# Side-chain replacements in a nanobody against an anticodon-binding domain

The target was a bacterial protein containing an anticodon-binding domain, and the binder was a 117-residue nanobody (VHH).

Target sequence: MSGLLDFLLEHYAGKFPVWLAPQQVAVLPISDRFAPYAGEVALKLKQNRVRVQVDERNEKIGKKIREAEMMRIPYMLGVGEKEMHENMLSVRRQGRGDAGILPVADFLKNIVAEISERKSVE

Starting nanobody: EVQLVESGGGLVQPGGSLRLSCAASGGTATVDNMGWFRQAPGKEREFVAAINTNVGTTAYADSVKGRFTISADNSKNTAYLQMNSLKPEDTAVYYCAKREDFQFNDWGQGTLVTVSS

Co-folded model of the target and the binder:
Amino acid sequence: MSGLLDFLLEHYAGKFPVWLAPQQVAVLPISDRFAPYAGEVALKLKQNRVRVQVDERNEKIGKKIREAEMMRIPYMLGVGEKEMHENMLSVRRQGRGDAGILPVADFLKNIVAEISERKSVE
Amino acid sequence: EVQLVESGGGLVQPGGSLRLSCAASGGTATVDNMGWFRQAPGKEREFVAAINTNVGTTAYADSVKGRFTISADNSKNTAYLQMNSLKPEDTAVYYCAKREDFQFNDWGQGTLVTVSS
Repeated sequence: MSGLLDFLLEHYAGKFPVWLAPQQVAVLPISDRFAPYAGEVALKLKQNRVRVQVDERNEKIGKKIREAEMMRIPYMLGVGEKEMHENMLSVRRQGRGDAGILPVADFLKNIVAEISERKSVE
Repeated sequence: EVQLVESGGGLVQPGGSLRLSCAASGGTATVDNMGWFRQAPGKEREFVAAINTNVGTTAYADSVKGRFTISADNSKNTAYLQMNSLKPEDTAVYYCAKREDFQFNDWGQGTLVTVSS
């Protein structure tokens, strides 16, 4: 990975496929009330070796999304009232926009598969 | 501004079916990112289903999974909720809503569904 990683960093110009991205997922609570749920989601992702951060700031969700996109994070996960109550995630894919709402288990399955298959940037 | 109008509500016996429609007009006039919510008397509005037609994903509250199906037809600017195997606890005012930035910001006025036992 290390020598190949140097080549891939240069080749991708910092726009990594998900398996290679320094931060793969940003969990974005819609308000600070949902930070505990966001932390639970982040823990499940970390337990599956996904590189994840949580934006716990008391900030508007639109700004959190914009900043995560500027950081080139492949996946952004919105979590609010319905996500918490139904154990779901709102998903946004870098470059593709809103990707719908998924159960946590389904998102985990999908991203783990994407990482293990080492899919290219689209 | 986007306007959303629900229709198709009514009285139905337990075990019956109804199909709700949500016609979108104004603004972008698209139904590519839509949801259905419901509010029973004396309860908070709760999530029912959501669809994103751009990526072909759907999500359902556990209470309706397997019984309800959300769909959308962008050529008709209309979203649908097919409700099968209806139960008295499904009695509620049903609202459609349009989603942007992880939030539902535009809402219809609602259509009443009554499932009488």

The site combined helical target residues, including I61, I65, K82 and E86, with strand residues, including M76 to G78, S90 to R92 and D98 to P103. Numbering ran sequentially along each chain, not by an antibody scheme. All structures and outcomes here were computed, and none was measured.

Every replacement was made in the nanobody, and each variant was built on the running best and compared with it.

## F102V + F104R

Predicted affinity for the F102V + F104R variant fell sharply. In CDR3, F102 had nestled among target I61, I65, M76 to G78 and S90 to R92, while F104 lay against target K82. The variant could not be placed reliably. Valine probably left the pocket underfilled, and arginine may have been repelled by the lysine. The starting design remained the running best.

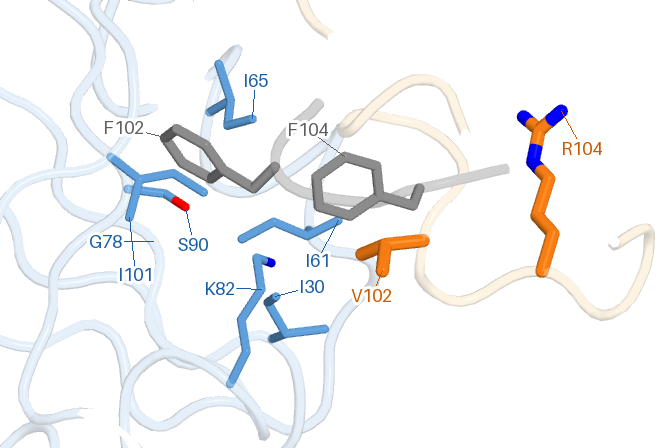
F102V + F104R overlaid on the earlier pose near target I61, I65 and K82, with old side chains gray, new ones orange and target residues blue. Each close-up shows one of several predicted models, with close polar atoms joined by dashes; the discussion ignores those that don't recur across predictions.

## N52S + A59V

Under N52S + A59V, modelled affinity moved downward. In CDR2, S52 kept the hydrogen bond to the backbone of target D98 but gave up asparagine's contact with target G100. V59 added target M88 to alanine's contact with target I101. Elsewhere, binder N54 gained a hydrogen bond, while binder N33 and D62 lost theirs to target D98 and E86. Those losses may have outweighed the gains, and the pair was dropped.

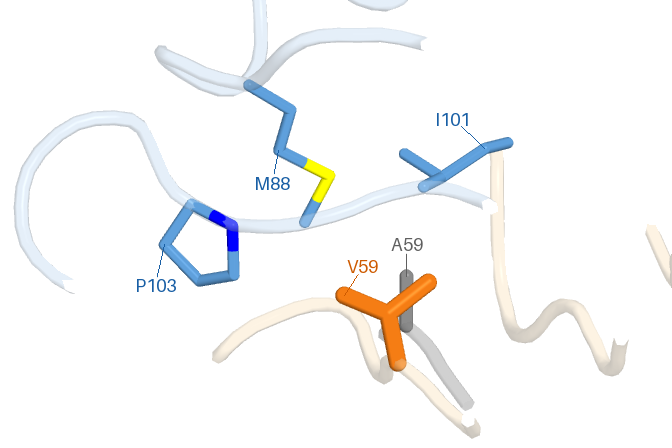
A59V beside target M88, I101 and P103.

## D101N + F102N + F104Y

The D101N + F102N + F104Y variant was predicted to bind far less avidly than the running best. These CDR3 positions had touched target I65, the pocket and target K82, respectively, but no dependable complex emerged for the variant. A small polar amide in a largely nonpolar pocket made F102N the likeliest cause, though it was not tested alone. Nothing was retained.

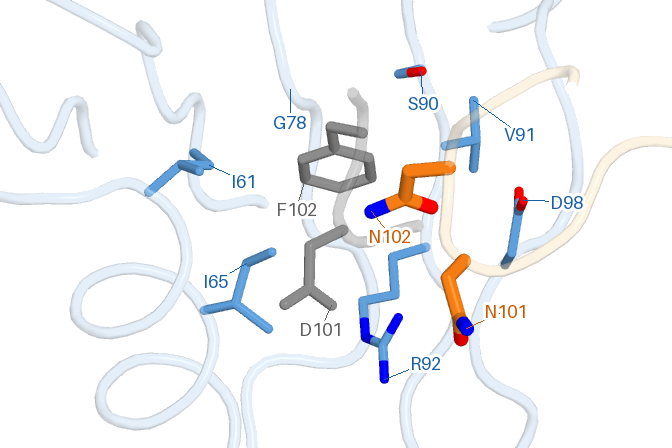
F102N and D101N near target I61, I65, R92 and D98.

## A50K + T58R + F102Y

With A50K + T58R + F102Y, the computed complex weakened greatly, and its arrangement became uncertain. A50 and T58 in CDR2 had only grazed target I101, so the replacements brought long, charged chains toward a hydrophobic residue. Tyrosine preserved the ring at binder position 102 but added a hydroxyl that the pocket may not have accommodated. The set was discarded.

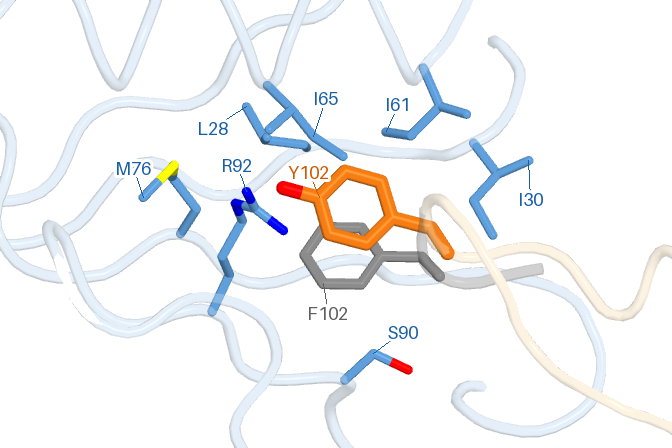
F102Y overlaid on the earlier pose, near target L28, I30, I61 and M76.

## N52Y + R99Q + D101H

The prediction was that N52Y + R99Q + D101H weakened binding. Y52 spread along target D98 to I101 but lost the hydrogen bond to the D98 backbone. In CDR3, R99 had formed a salt bridge with target D98, hydrogen-bonded to target S90 and touched target I101, whereas Q99 merely rested against D98. H101 stayed on target I65 and added a backbone hydrogen bond to target D98.

Binder F102 gained contacts, but binder N33, F47 and T57 each lost ground, suggesting a less favorable seating. The running best was unchanged.

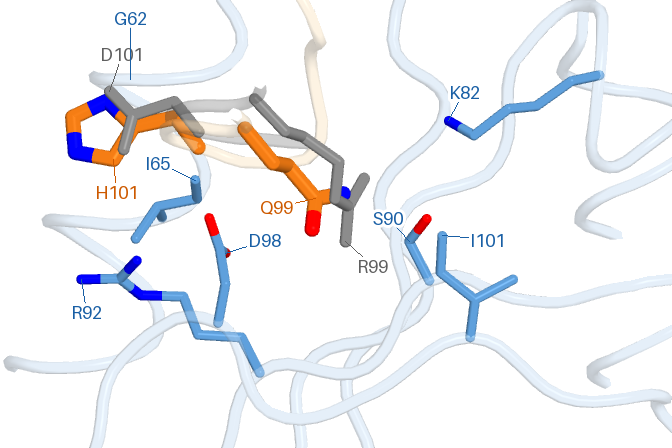
R99Q and D101H near target I65, S90, R92 and D98.

## D32V + Q103E

Predicted affinity for the D32V + Q103E variant went up. Position 32 in CDR1 had no persistent contact with the target as either residue. In CDR3, E103 kept glutamine's contact with target I61 and also reached target I30. That extra contact may have helped, but it did not explain a preference for a negative charge, and an indirect effect of V32 remained possible. Both replacements were carried forward.

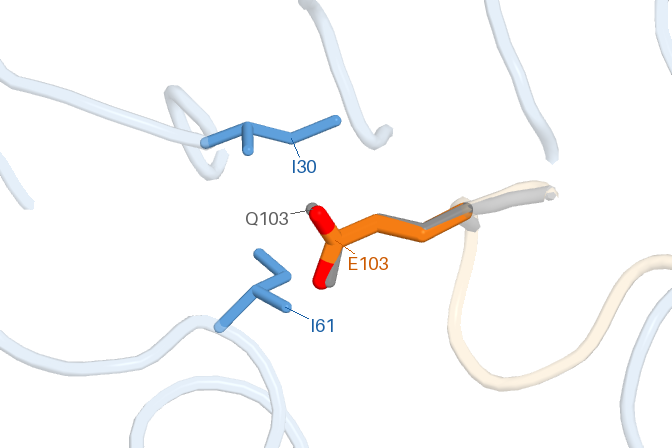
Q103E beside target I30 and I61.

## R99F + F104D

Under R99F + F104D, modelled affinity dropped steeply, and no trustworthy binding mode was found. Phenylalanine could reproduce neither R99's hydrogen bond to target S90 nor its salt bridge to target D98. Aspartate might have paired with target K82, but it removed the F104 ring, which had plausibly covered the lysine's nonpolar stem. Neither replacement was kept.

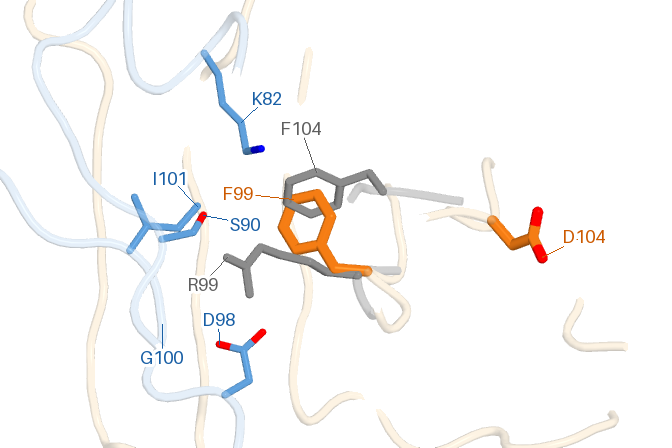
R99F + F104D overlaid on the earlier pose, near target K82, S90 and D98.

## V32N + T57S + R99P

The V32N + T57S + R99P variant was expected to bind much less tightly than the running best. V32 had made no lasting target contact, while T57 in CDR2 had hydrogen-bonded to the backbone of target A99 and leaned on target L102. The variant's position was unresolved. Serine offered less nonpolar surface, and proline removed R99's polar interactions and may have distorted CDR3. The set was dropped.

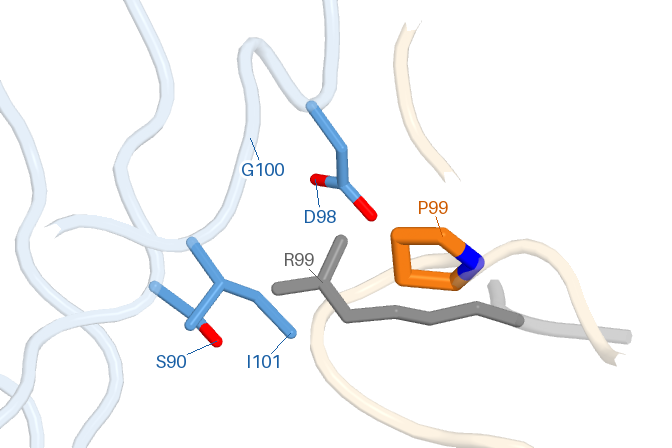
R99P near target S90, D98, G100 and I101.

## T57N + T58I

Owing to T57N + T58I, the predicted complex strengthened. N57 preserved both the hydrogen bond to the target A99 backbone and the contact with target L102. I58 lightly brushed target I101, L102 and P103, a nonpolar stretch suited to isoleucine, where threonine had brushed only I101.

Binder A50 settled against target I101, binder R99 reached target G100, and the backbone of binder D101 bonded to target D98. Meanwhile, binder D101 left target I65, and binder E103 left target I30 and I61. A closer fit along the strand may have explained the gain. This became the running best.

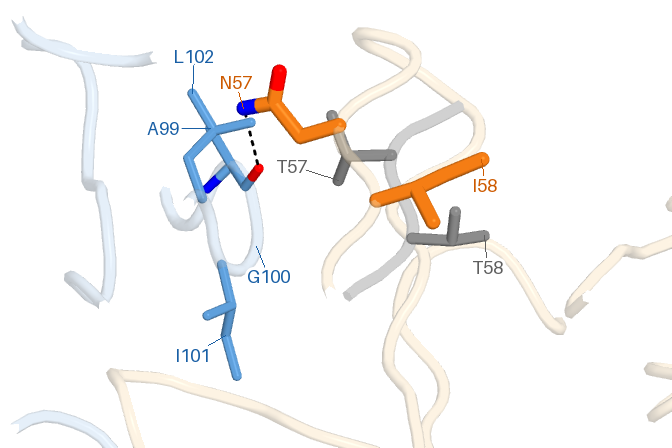
T57N + T58I along target A99 to L102.

## T28S + N54D + R99Q

The models suggested that T28S + N54D + R99Q strengthened binding. Position 28 in CDR1 stayed clear of the target, while D54 in CDR2 came into marginal contact with the oppositely charged target R96. Q99 kept the hydrogen bond to target S90 and the contact with target I101. It gave up the salt bridge to target D98 and the contact with G100, but also removed a positive charge near target K82.

Binder D101 returned to target I65, while binder N33 and F102 lost hydrogen bonds to target D98. Better charge matching may have helped. R99Q had also appeared in a weaker variant, without the S90 bond, so its value possibly depended on its companions. All three replacements were carried forward.

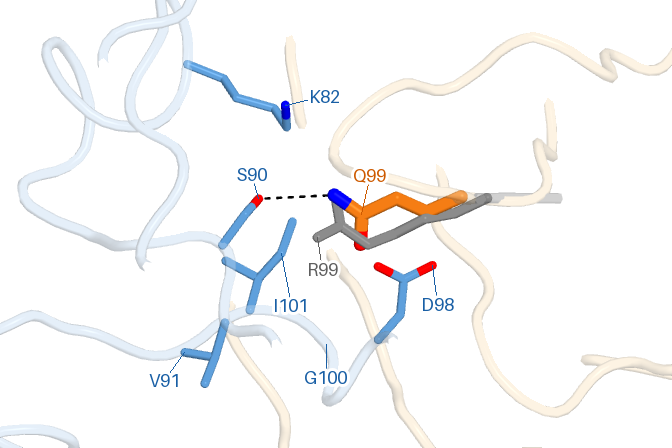
R99Q near target K82, S90, D98 and I101.

## A50F + F102L

Predicted affinity for the A50F + F102L variant went down markedly. L102 still touched target I61, I65 and S90 to R92, and gained a backbone hydrogen bond to target D98, but no longer reached target M76 to G78. F50 added target G100 to its contact with I101, while binder N52 and N57 lost their hold on target A99. An underfilled pocket and a crowded CDR2 were both plausible causes. The pair was discarded.

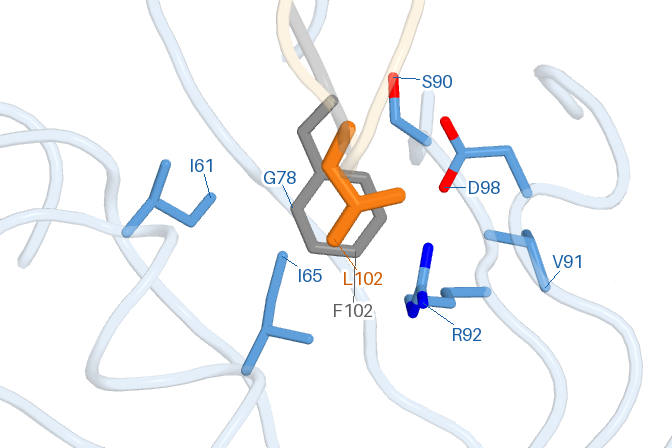
F102L among target I61, I65, G78 and R92.

## N33D + I58W

Under N33D + I58W, computed affinity declined. N33 in CDR1 had skimmed target D98 to G100, and D33 put a negative charge close to target D98. W58 touched target I101 to P103 as faintly as isoleucine had, so its bulk added no evident grip. Repulsion was the more apparent explanation, and neither replacement was kept.

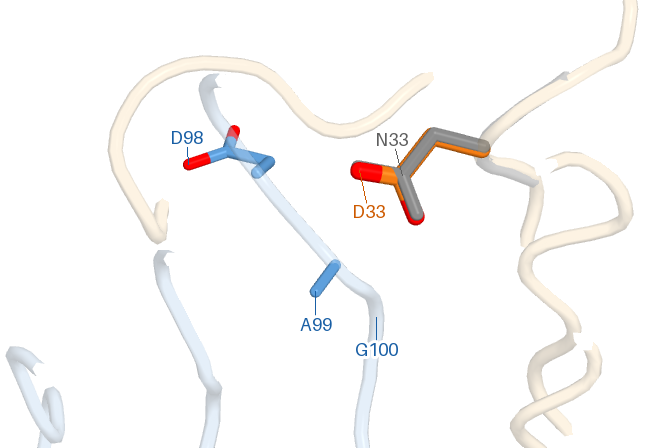
N33D near target D98, A99 and G100.

## T30N + N105Y

The T30N + N105Y variant was predicted to bind about as well as the running best. Neither position, in CDR1 and CDR3 respectively, engaged the target consistently before or after. Binder E103 lost its contact with target I61 at no apparent cost. The running best stayed in place.

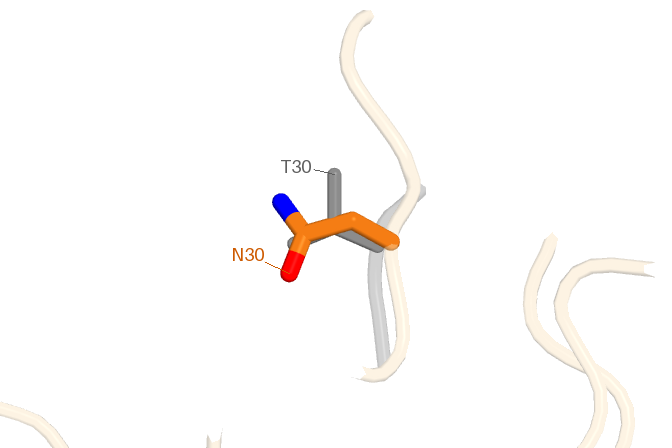
T30N, with no target residue close enough to be drawn.

## N33R + N57S

With N33R + N57S, the modelled complex weakened substantially. R33 lay against target D98 without forming a salt bridge. S57 hydrogen-bonded to the backbone of target I101 instead of A99 and lost target L102. Binder N52 also left target A99 and G100, binder Q99 lost its bond to target S90, and binder E44 approached the like-charged target E81. The nanobody appeared to have shifted along the strand, and the pair was dropped.

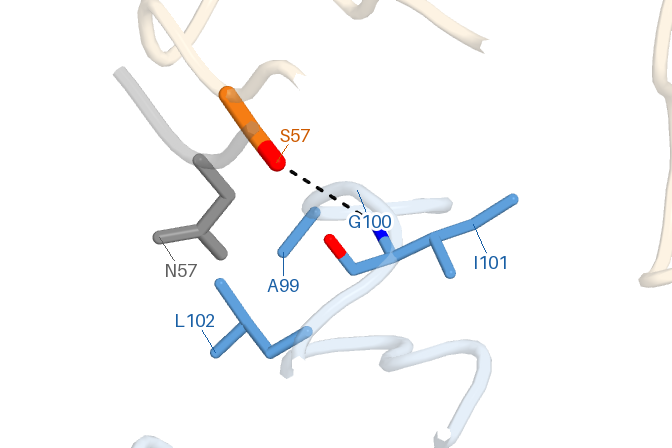
N57S along target A99 to L102.

## A50I + D101I

The computed expectation was that A50I + D101I weakened binding considerably. I50 touched target I101, just as alanine had. Binder D101 had contacted target I65 and formed a salt bridge with target R92, though it also sat near the like-charged target D98. Its isoleucine replacement kept only the backbone hydrogen bond to target D98, and binder E103 lost target I61. The missing salt bridge probably mattered, although crowding at binder position 50 could have contributed. Neither replacement was retained.

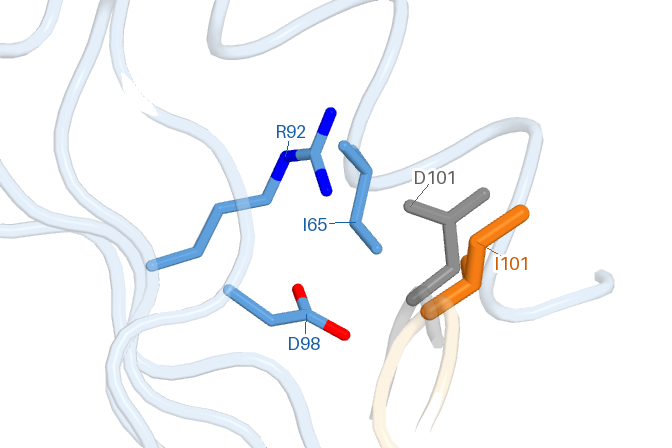
D101I near target I65, R92 and D98.

## D54K + F102E

Predicted affinity for the D54K + F102E variant fell heavily, with no reliable placement on the target. Lysine reversed the charge that had bordered target R96. Glutamate exchanged the pocket-filling ring for a carboxylate, which would probably have been costly to bury among target I61, I65 and M76. The pair was discarded.

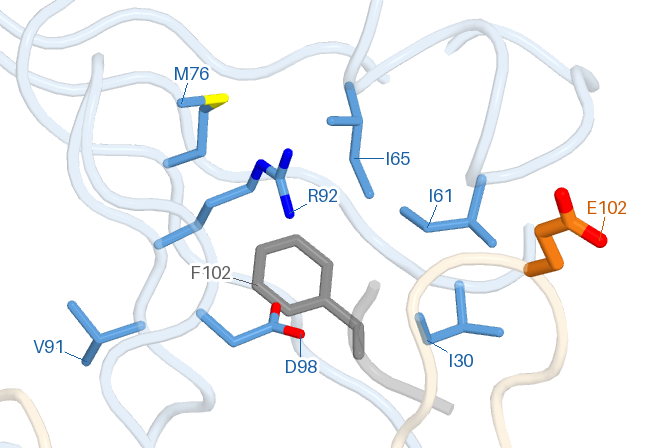
F102E overlaid on the earlier pose, among target I61, I65, M76 and R92.

## The final design and the target's preferences

The best design overall carried T28S + D32V + N54D + T57N + T58I + R99Q + Q103E. It was predicted to bind far better than the starting nanobody, with a confidently modelled interface.

Final nanobody: EVQLVESGGGLVQPGGSLRLSCAASGGSATVVNMGWFRQAPGKEREFVAAINTDVGNIAYADSVKGRFTISADNSKNTAYLQMNSLKPEDTAVYYCAKQEDFEFNDWGQGTLVTVSS

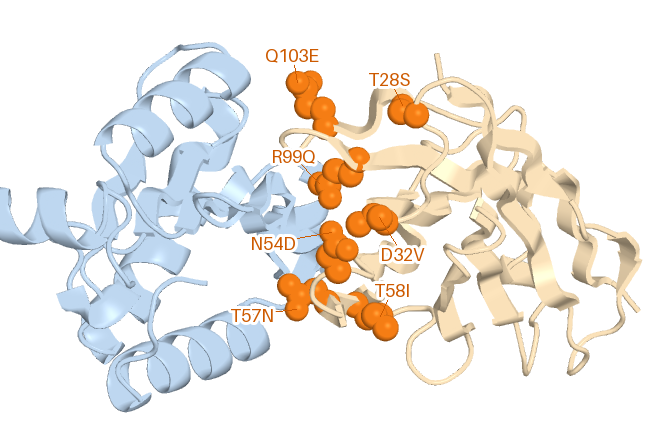
The whole final complex, with the target pale blue, the binder pale orange and side chains that differ from the start as orange spheres.

Replacements always came in groups, so preferences at single positions remained inferences. Most consistently, the predictions favored phenylalanine at binder position 102, filling the pocket lined by target I61, I65, M76 and V91. Every variant that changed it fared far worse. They also favored binder F104, alongside framework F37 and F47, against target K82, with binder D101 pairing with target R92 and binder Q99 hydrogen-bonding to target S90.

Along target D98 to P103, the predictions favored asparagines at binder positions 52 and 57 for bonding to the backbone, small alanines at 50 and 59 against target I101, and isoleucine at 58. They weighed against bulk at binder position 50, serine at 57, either charge at 33, phenylalanine or proline at 99, and any loss of the phenylalanines at 102 and 104.